# An antibody Fv against a YmaF family protein

The binder covered a patch of strands and adjoining loops on a YmaF family protein from Desulfosporosinus, where aromatic and aliphatic side chains lay among polar ones. All structures and binding effects here were computed, and no binder was made or tested.

Target sequence: MRTGLTHVHSFSFVTSVNDQHSHTIAGQTSLGAAYGVSHVHCYKGTTSWNSGHVHYYSNITGPAIYLADGSHVHCHRGTTAMENNHSHSYCGTDYPSC

Starting Fv: VH: EVQLVESGGGLVQPGGSLRLSCAASEFDFSFRPMSWVRQAPGKGLEWVSVILGQFYTYYADSVKGRFTISRDNSKNTLYLQMNSLRAEDTGVYYCARGLSNDDGYWGQGTLVTVSS VL: DIQMTQSPSSLSASVGDRVTITCQASQDVYDYLNWYQQKPGKAPKLLIFDATDLHTGVPSRFSASGSGTDFTFTISSLQPEDIATYYCHQFAYETSTFGQGTRLEIK

Folding the sequences together gives this model.
Amino acid sequence: MRTGLTHVHSFSFVTSVNDQHSHTIAGQTSLGAAYGVSHVHCYKGTTSWNSGHVHYYSNITGPAIYLADGSHVHCHRGTTAMENNHSHSYCGTDYPSC
Amino acid sequence: EVQLVESGGGLVQPGGSLRLSCAASEFDFSFRPMSWVRQAPGKGLEWVSVILGQFYTYYADSVKGRFTISRDNSKNTLYLQMNSLRAEDTGVYYCARGLSNDDGYWGQGTLVTVSS
Amino acid sequence: DIQMTQSPSSLSASVGDRVTITCQASQDVYDYLNWYQQKPGKAPKLLIFDATDLHTGVPSRFSASGSGTDFTFTISSLQPEDIATYYCHQFAYETSTFGQGTRLEIK
Repeated sequence: MRTGLTHVHSFSFVTSVNDQHSHTIAGQTSLGAAYGVSHVHCYKGTTSWNSGHVHYYSNITGPAIYLADGSHVHCHRGTTAMENNHSHSYCGTDYPSC
Repeated sequence: EVQLVESGGGLVQPGGSLRLSCAASEFDFSFRPMSWVRQAPGKGLEWVSVILGQFYTYYADSVKGRFTISRDNSKNTLYLQMNSLRAEDTGVYYCARGLSNDDGYWGQGTLVTVSS
Repeated sequence: DIQMTQSPSSLSASVGDRVTITCQASQDVYDYLNWYQQKPGKAPKLLIFDATDLHTGVPSRFSASGSGTDFTFTISSLQPEDIATYYCHQFAYETSTFGQGTRLEIK
């Protein structure tokens, strides 16, 4: 069995503007799940409250992107669940982890 | 028990298009990578494509630019849009749960025939 | 990109025989390799995952070894129900590859 998948990443980024507002997506990912020689993380939650509502999200990150110091990040890209007849896209990078 | 049910196969002419669906149940679909694998009559298995979450997708060279994998997590459904179909695309198409490091769940397949 | 070459392409053996199938990768796939069994008209069934580990419910007569580029799959004592085609499958990178398959028959 594979080892070393015992870390998480914190994330915080802003969604696209839609319906004249945006939200913050912030939280922690799951533990890593192997994907070949790389790994990915699951994440879910609700956005910050804005304009009277929140949006739910659930997704899987891209594979690890390694930095010069040996730590790594993952890209988060997707679309929130629809709420009040709209949704928001998002595209952000989480904070480094080992 | 995990279930994967493919649909949308049929007979289509070369150059045509077809959209396959795979209905998933009995697991948390949104947190699992999903794959398509195909098999031509009398031939071996050929990996086609994988989708990780809502965005990251990868394709076999034989289908790049012609096939698009996608998913709708609200419907627990995986899709394969096949365009510019060729005779060599003929085969049974299997939906599989995360072929990269996974527990081996496959659908029963749907037949696609590309013929004049 | 990565070629997976299985040997032999087909073989015939008697009940009780030891059967060995090999798989060679064109580059390092570490231990990211599975073995599948496929019977006619059925979806493939996972037998071995991560190069060496038996999937749940798989009989102990099945085993596998190897890492890197050279992999071996063994049936210690062939049974009549083992008639099938066997595939190796690498998933070390973003795209994956099946071997061409080994068709196993009982004499």

H: and L: mark the binder's heavy and light chains, each numbered sequentially, and unprefixed residues belong to the target. Each variant was built on and compared with the baseline, the best design up to that point.

## The Tyr35 loop and the Cys42 strand

The first variant was H:L52R/H:N101K. In CDR-H2, H:Leu52 packed on Tyr35, while H:Asn101 in CDR-H3 only grazed Arg2 and Ala34. The pair was predicted to be very harmful, and no reliable pose emerged. A charge in place of the leucine, or a lysine near Arg2, may have been responsible.

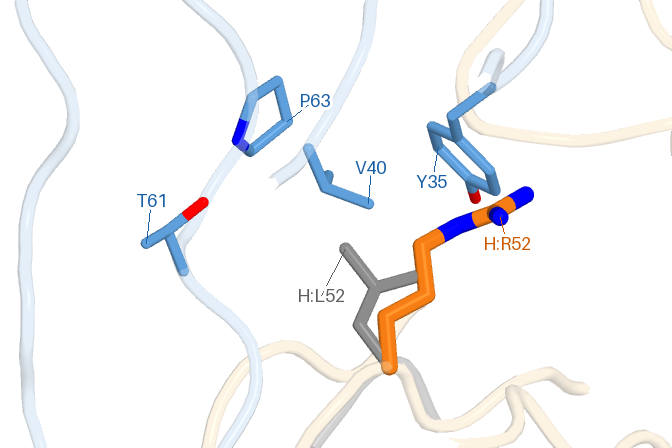
H:L52R laid onto the baseline pose near Tyr35 and Val40, with the old side chain gray, the new one orange and target residues blue. Dashes in these pictures mark polar contacts in a single prediction; only those that persist from model to model count as bonds in the text.

H:F31P replaced a CDR-H1 ring that lay against Cys42, Tyr43, Lys44 and Ser58. Predicted affinity was lower. Proline kept only Cys42, although H:Gln54 picked up Gly78. The short, rigid residue probably could not span this surface.

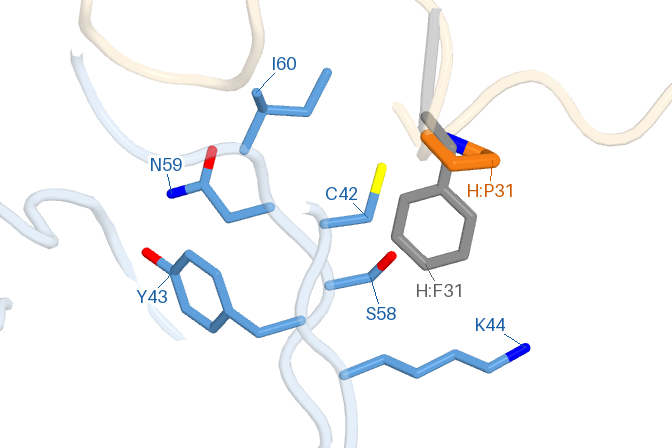
H:F31P beside Cys42, Tyr43, Lys44 and Ser58.

In CDR-L3, L:F91E changed a residue that just brushed Arg2 and Gly36. It was predicted to diminish binding. Glutamate formed no salt bridge with Arg2, L:Asp31 lost its own, and H:Phe31 left Tyr43. The phenylalanine may have supported the surrounding loops in a way an acid could not.

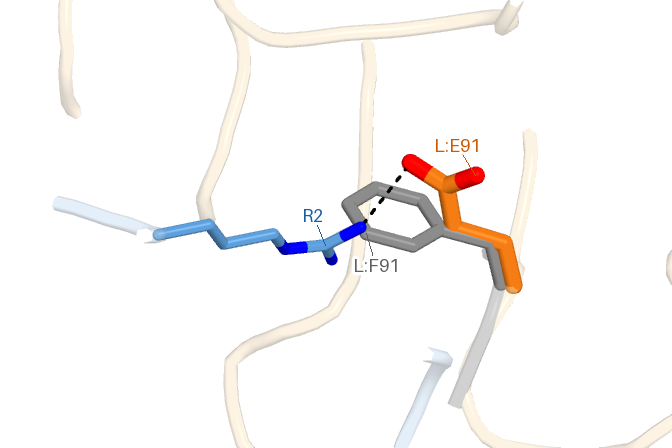
L:F91E near Arg2.

H:F31M returned to the ring covering Cys42, Tyr43, Lys44 and Ser58. This swap was predicted to be helpful and entered the baseline. Methionine packed on Cys42, Ser58 and Asn59, and H:Asp28 gained a salt bridge with Lys44. A flexible nonpolar chain seemed to fit between the strands while leaving the lysine accessible.

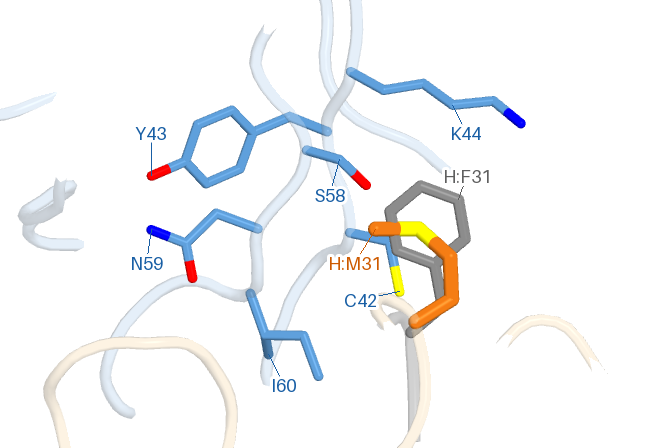
H:F31M among Cys42, Lys44, Ser58 and Asn59.

## Around Tyr35, Val37 and Ser58

H:L52G/L:Y93K altered the leucine on Tyr35 and a CDR-L3 tyrosine on Val37. Predicted affinity fell sharply, and the complex could not be modelled with confidence. Glycine offers no side chain and lysine brings a charge, so either packing contact could have suffered.

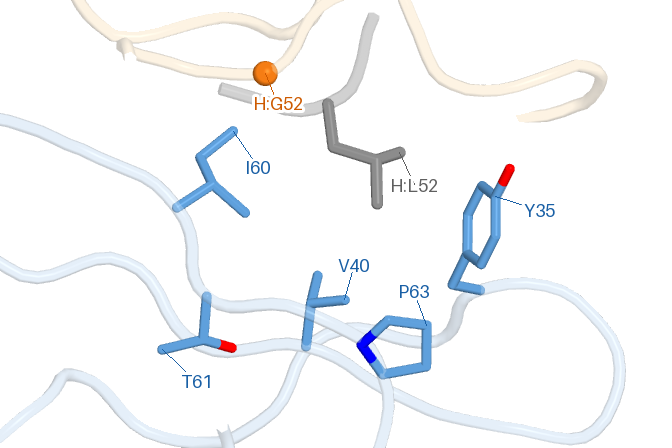
H:L52G laid onto the baseline pose near Tyr35, Val40 and Ile60.

Next came H:S30F/L:Y32W. H:Ser30 hydrogen-bonded to Ser58, and L:Tyr32 in CDR-L1 packed on Arg2, Gly36 and Val37 while bonding to the Gly36 backbone. These swaps were predicted to diminish binding greatly, leaving no trustworthy pose. Each removed a hydroxyl and added bulk, and either might have crowded the interface.

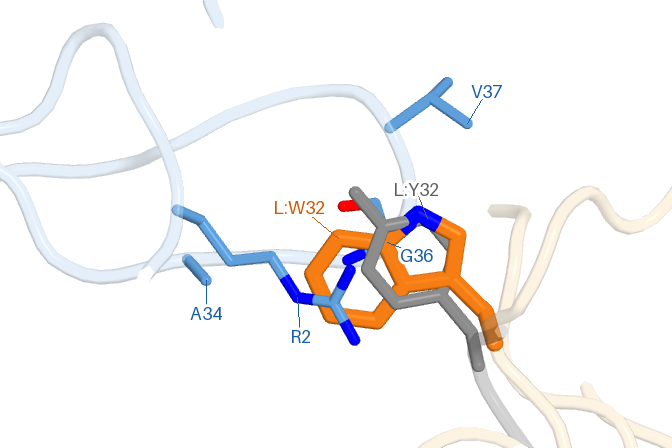
L:Y32W beside Arg2, Gly36 and Val37.

H:L52Y/H:Y58W enlarged two CDR-H2 residues that both rested on Tyr35. The variant was predicted to be very harmful, with no dependable binding mode. There may have been too little room around Tyr35 for one or both rings.

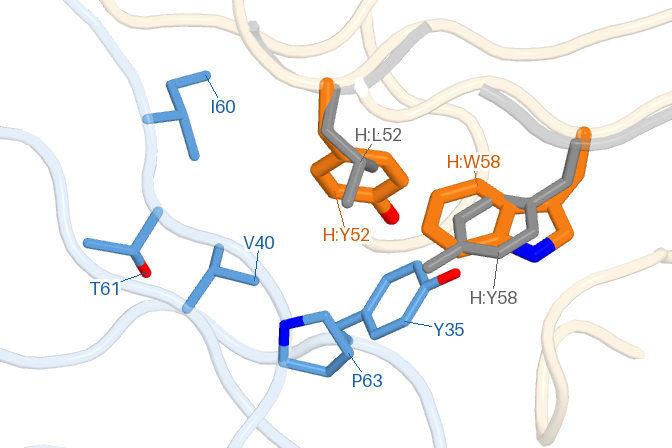
H:L52Y/H:Y58W around Tyr35, Val40 and Pro63.

H:Y58H changed only the second of those Tyr35 partners. Predicted affinity dropped. Histidine hardly reached Tyr35, and the backbone hydrogen bond from L:Glu94 to that residue disappeared. The smaller, more polar ring probably held Tyr35 less well.

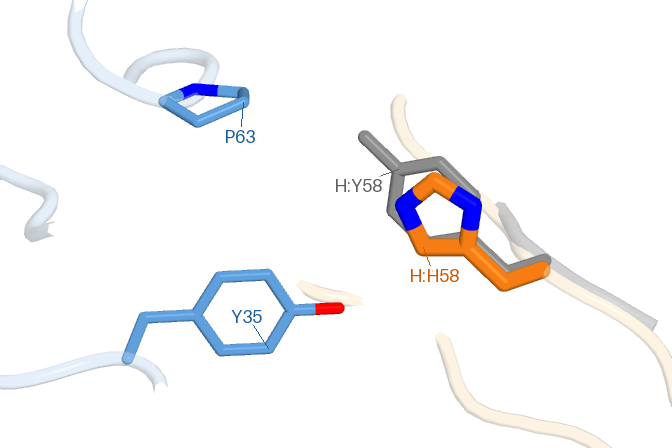
H:Y58H near Tyr35 and Pro63.

H:S100N/L:Y32N replaced the CDR-H3 serine on Tyr35 and the tyrosine spanning Arg2, Gly36 and Val37. The pair was predicted to be harmless but offered no gain, so it was not kept. H:Asn100 still packed on Tyr35, while L:Asn32 touched only Gly36. The tyrosine's extra contacts were perhaps dispensable, unless the other swap compensated.

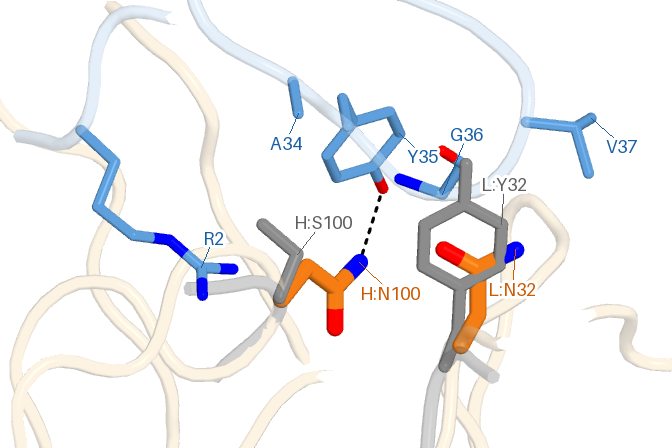
H:S100N/L:Y32N beside Arg2, Tyr35, Gly36 and Val37.

## Lys44, Arg77 and the surface around Ile60

H:D28S/H:L52S put serines in place of the aspartate paired with Lys44 and the leucine on Tyr35. Predicted affinity was far lower, and no convincing pose was found. Serine could supply neither the charge nor the nonpolar surface, though the two losses could not be weighed separately.

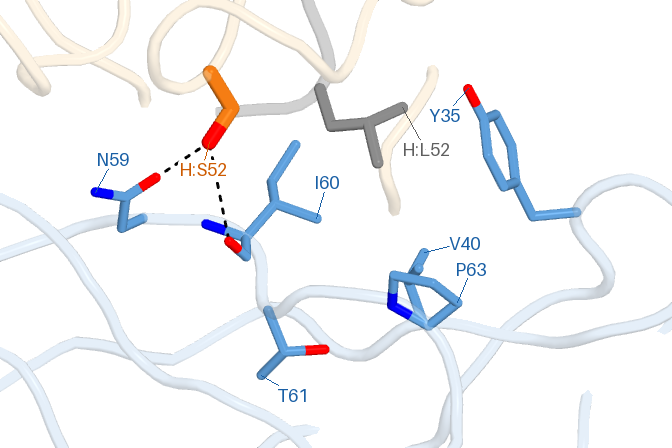
H:L52S near Tyr35, Val40 and Ile60.

In H:L52F/H:F55L, the leucine on Tyr35 and the phenylalanine on Arg77 traded identities. The exchange was predicted to be severely harmful, and the binder's placement became uncertain. Both sites stayed nonpolar, suggesting that shape mattered: a ring might not fit at H:52, or Arg77 might favor a flat aromatic face.

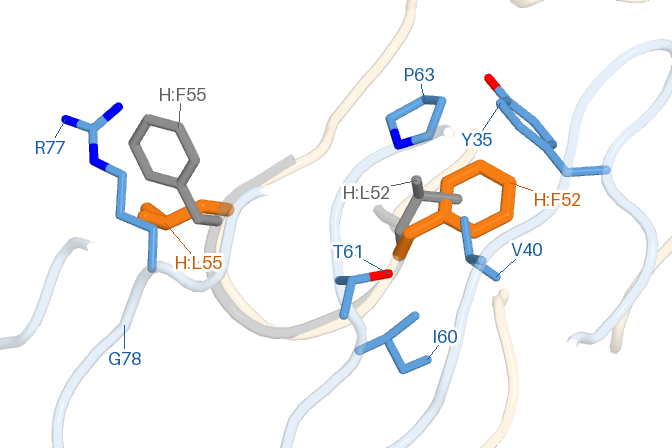
H:L52F/H:F55L near Tyr35 and Arg77.

H:P33F/L:Y32K changed a CDR-H1 proline on Ile60 and the tyrosine over Arg2, Gly36 and Val37. Together the swaps were predicted to boost binding, and both were carried forward. H:Phe33 reached Tyr35 and Val40 as well as Ile60. L:Lys32 packed on Gly36 and Val37, and H:Ser100 gained a hydrogen bond to the Gly36 backbone. The new ring plausibly filled a hydrophobic gap, but neither swap was tried alone.

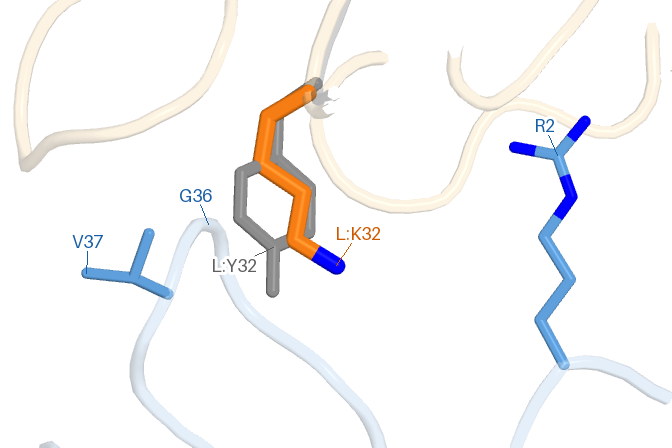
L:Y32K beside Arg2, Gly36 and Val37.

H:L52I/L:N34Y combined an isomer of the leucine on Tyr35 with a swap at a CDR-L1 site lacking steady target contact. Binding was predicted to diminish. H:Ile52 touched Tyr35 and Ile60, L:Phe91 gained Tyr35, and L:Tyr34 made no lasting contact. However, H:Phe33 lost Val40 and Ile60, and the H:Asp28 salt bridge broke. Isoleucine may have competed with the phenylalanine, or the tyrosine may have shifted neighboring loops.

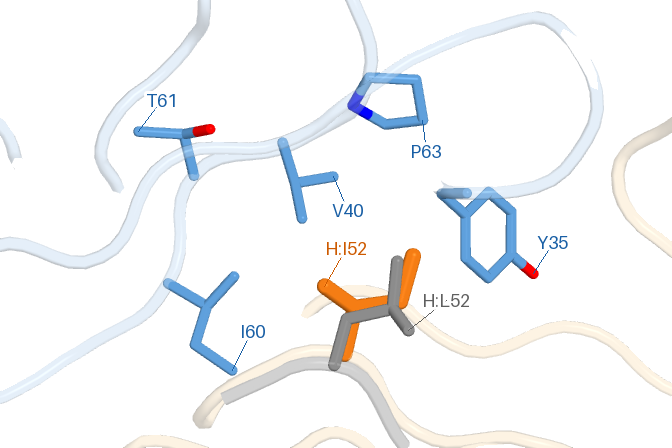
H:L52I near Tyr35, Val40 and Ile60.

## The Asn59 strand and the Tyr35–Val37 stretch

H:G53D added a side chain where CDR-H2 passed lightly over Asn59 and Ile60. Predicted affinity was much lower. Aspartate only skimmed those residues and Arg77, forming no salt bridge. H:Met31 moved from Ser58 and Asn59 to Lys44, which lost its pairing with H:Asp28, while H:Tyr56 gained Pro63. The loop probably needed glycine's small size or backbone freedom.

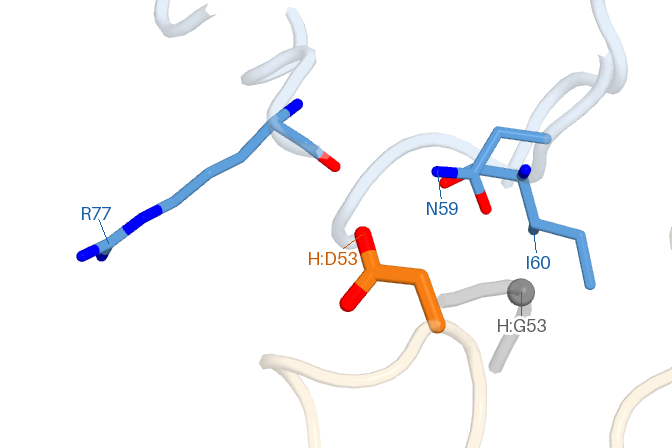
H:G53D beside Asn59, Ile60 and Arg77.

H:Y58F/L:A92L took the hydroxyl off a tyrosine packed on Tyr35 and enlarged a CDR-L3 alanine bonded backbone to backbone with Val37. The combination was predicted to be very harmful. H:Phe58 stayed on Tyr35, and L:Leu92 kept the bond and packed on Val37, as did L:Tyr93. H:Met31 gained Lys44 and H:Leu52 gained Pro63, but H:Phe33 lost Val40 and Ile60, and H:Ser100 lost its packing on Tyr35. Either swap may have nudged the binder away from that hydrophobic cluster.

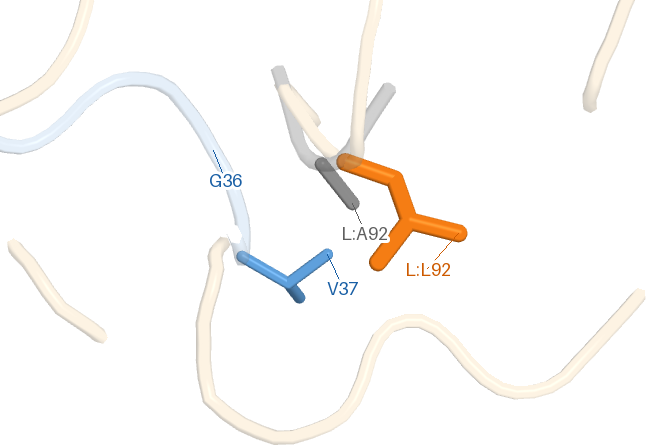
L:A92L beside Gly36 and Val37.

## The whole interface

The best design carried H:F31M/H:P33F/L:Y32K. Its predicted affinity was far higher than that of the starting Fv, and its interface was modelled with confidence.

Final Fv: VH: EVQLVESGGGLVQPGGSLRLSCAASEFDFSMRFMSWVRQAPGKGLEWVSVILGQFYTYYADSVKGRFTISRDNSKNTLYLQMNSLRAEDTGVYYCARGLSNDDGYWGQGTLVTVSS VL: DIQMTQSPSSLSASVGDRVTITCQASQDVYDKLNWYQQKPGKAPKLLIFDATDLHTGVPSRFSASGSGTDFTFTISSLQPEDIATYYCHQFAYETSTFGQGTRLEIK

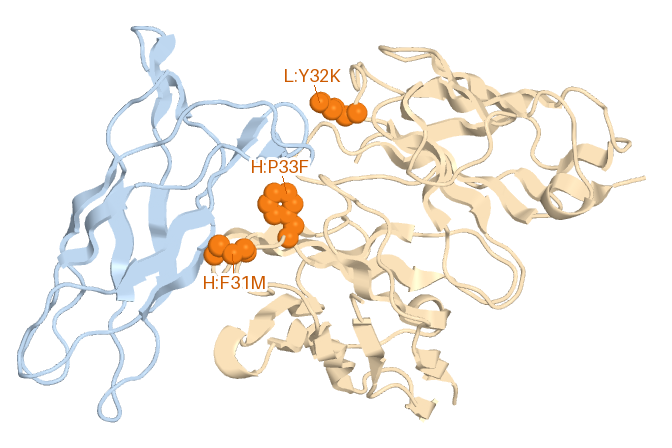
The final complex, with the target pale blue, the binder pale orange and side chains that differ from the start as orange spheres.

The predictions favored enclosing Tyr35 with leucine at H:52, tyrosine at H:58, a small polar residue at H:100 and phenylalanine at H:33, which also covered Val40 and Ile60. On the strands, they favored flexible methionine at H:31 and glycine at H:53. The best model also had an acid at H:28 for Lys44, a hydroxyl at H:30 for Ser58, backbone bonding by H:Gln54, and aromatic rings at H:55 and H:56 over Arg77 and Thr61–Gly62. Along Tyr35–Val37, L:Ala92 and L:Glu94 supplied backbone hydrogen bonds, and L:32 did not need to be aromatic.

The predictions argued against proline at H:31, histidine at H:58, and acids at H:53 or L:91, despite the arginines nearby. Every variant that replaced H:Leu52 also fared worse, although each carried a second swap. Overall, they favored keeping the packing around Tyr35, Val40 and Ile60 intact over adding contacts at its expense.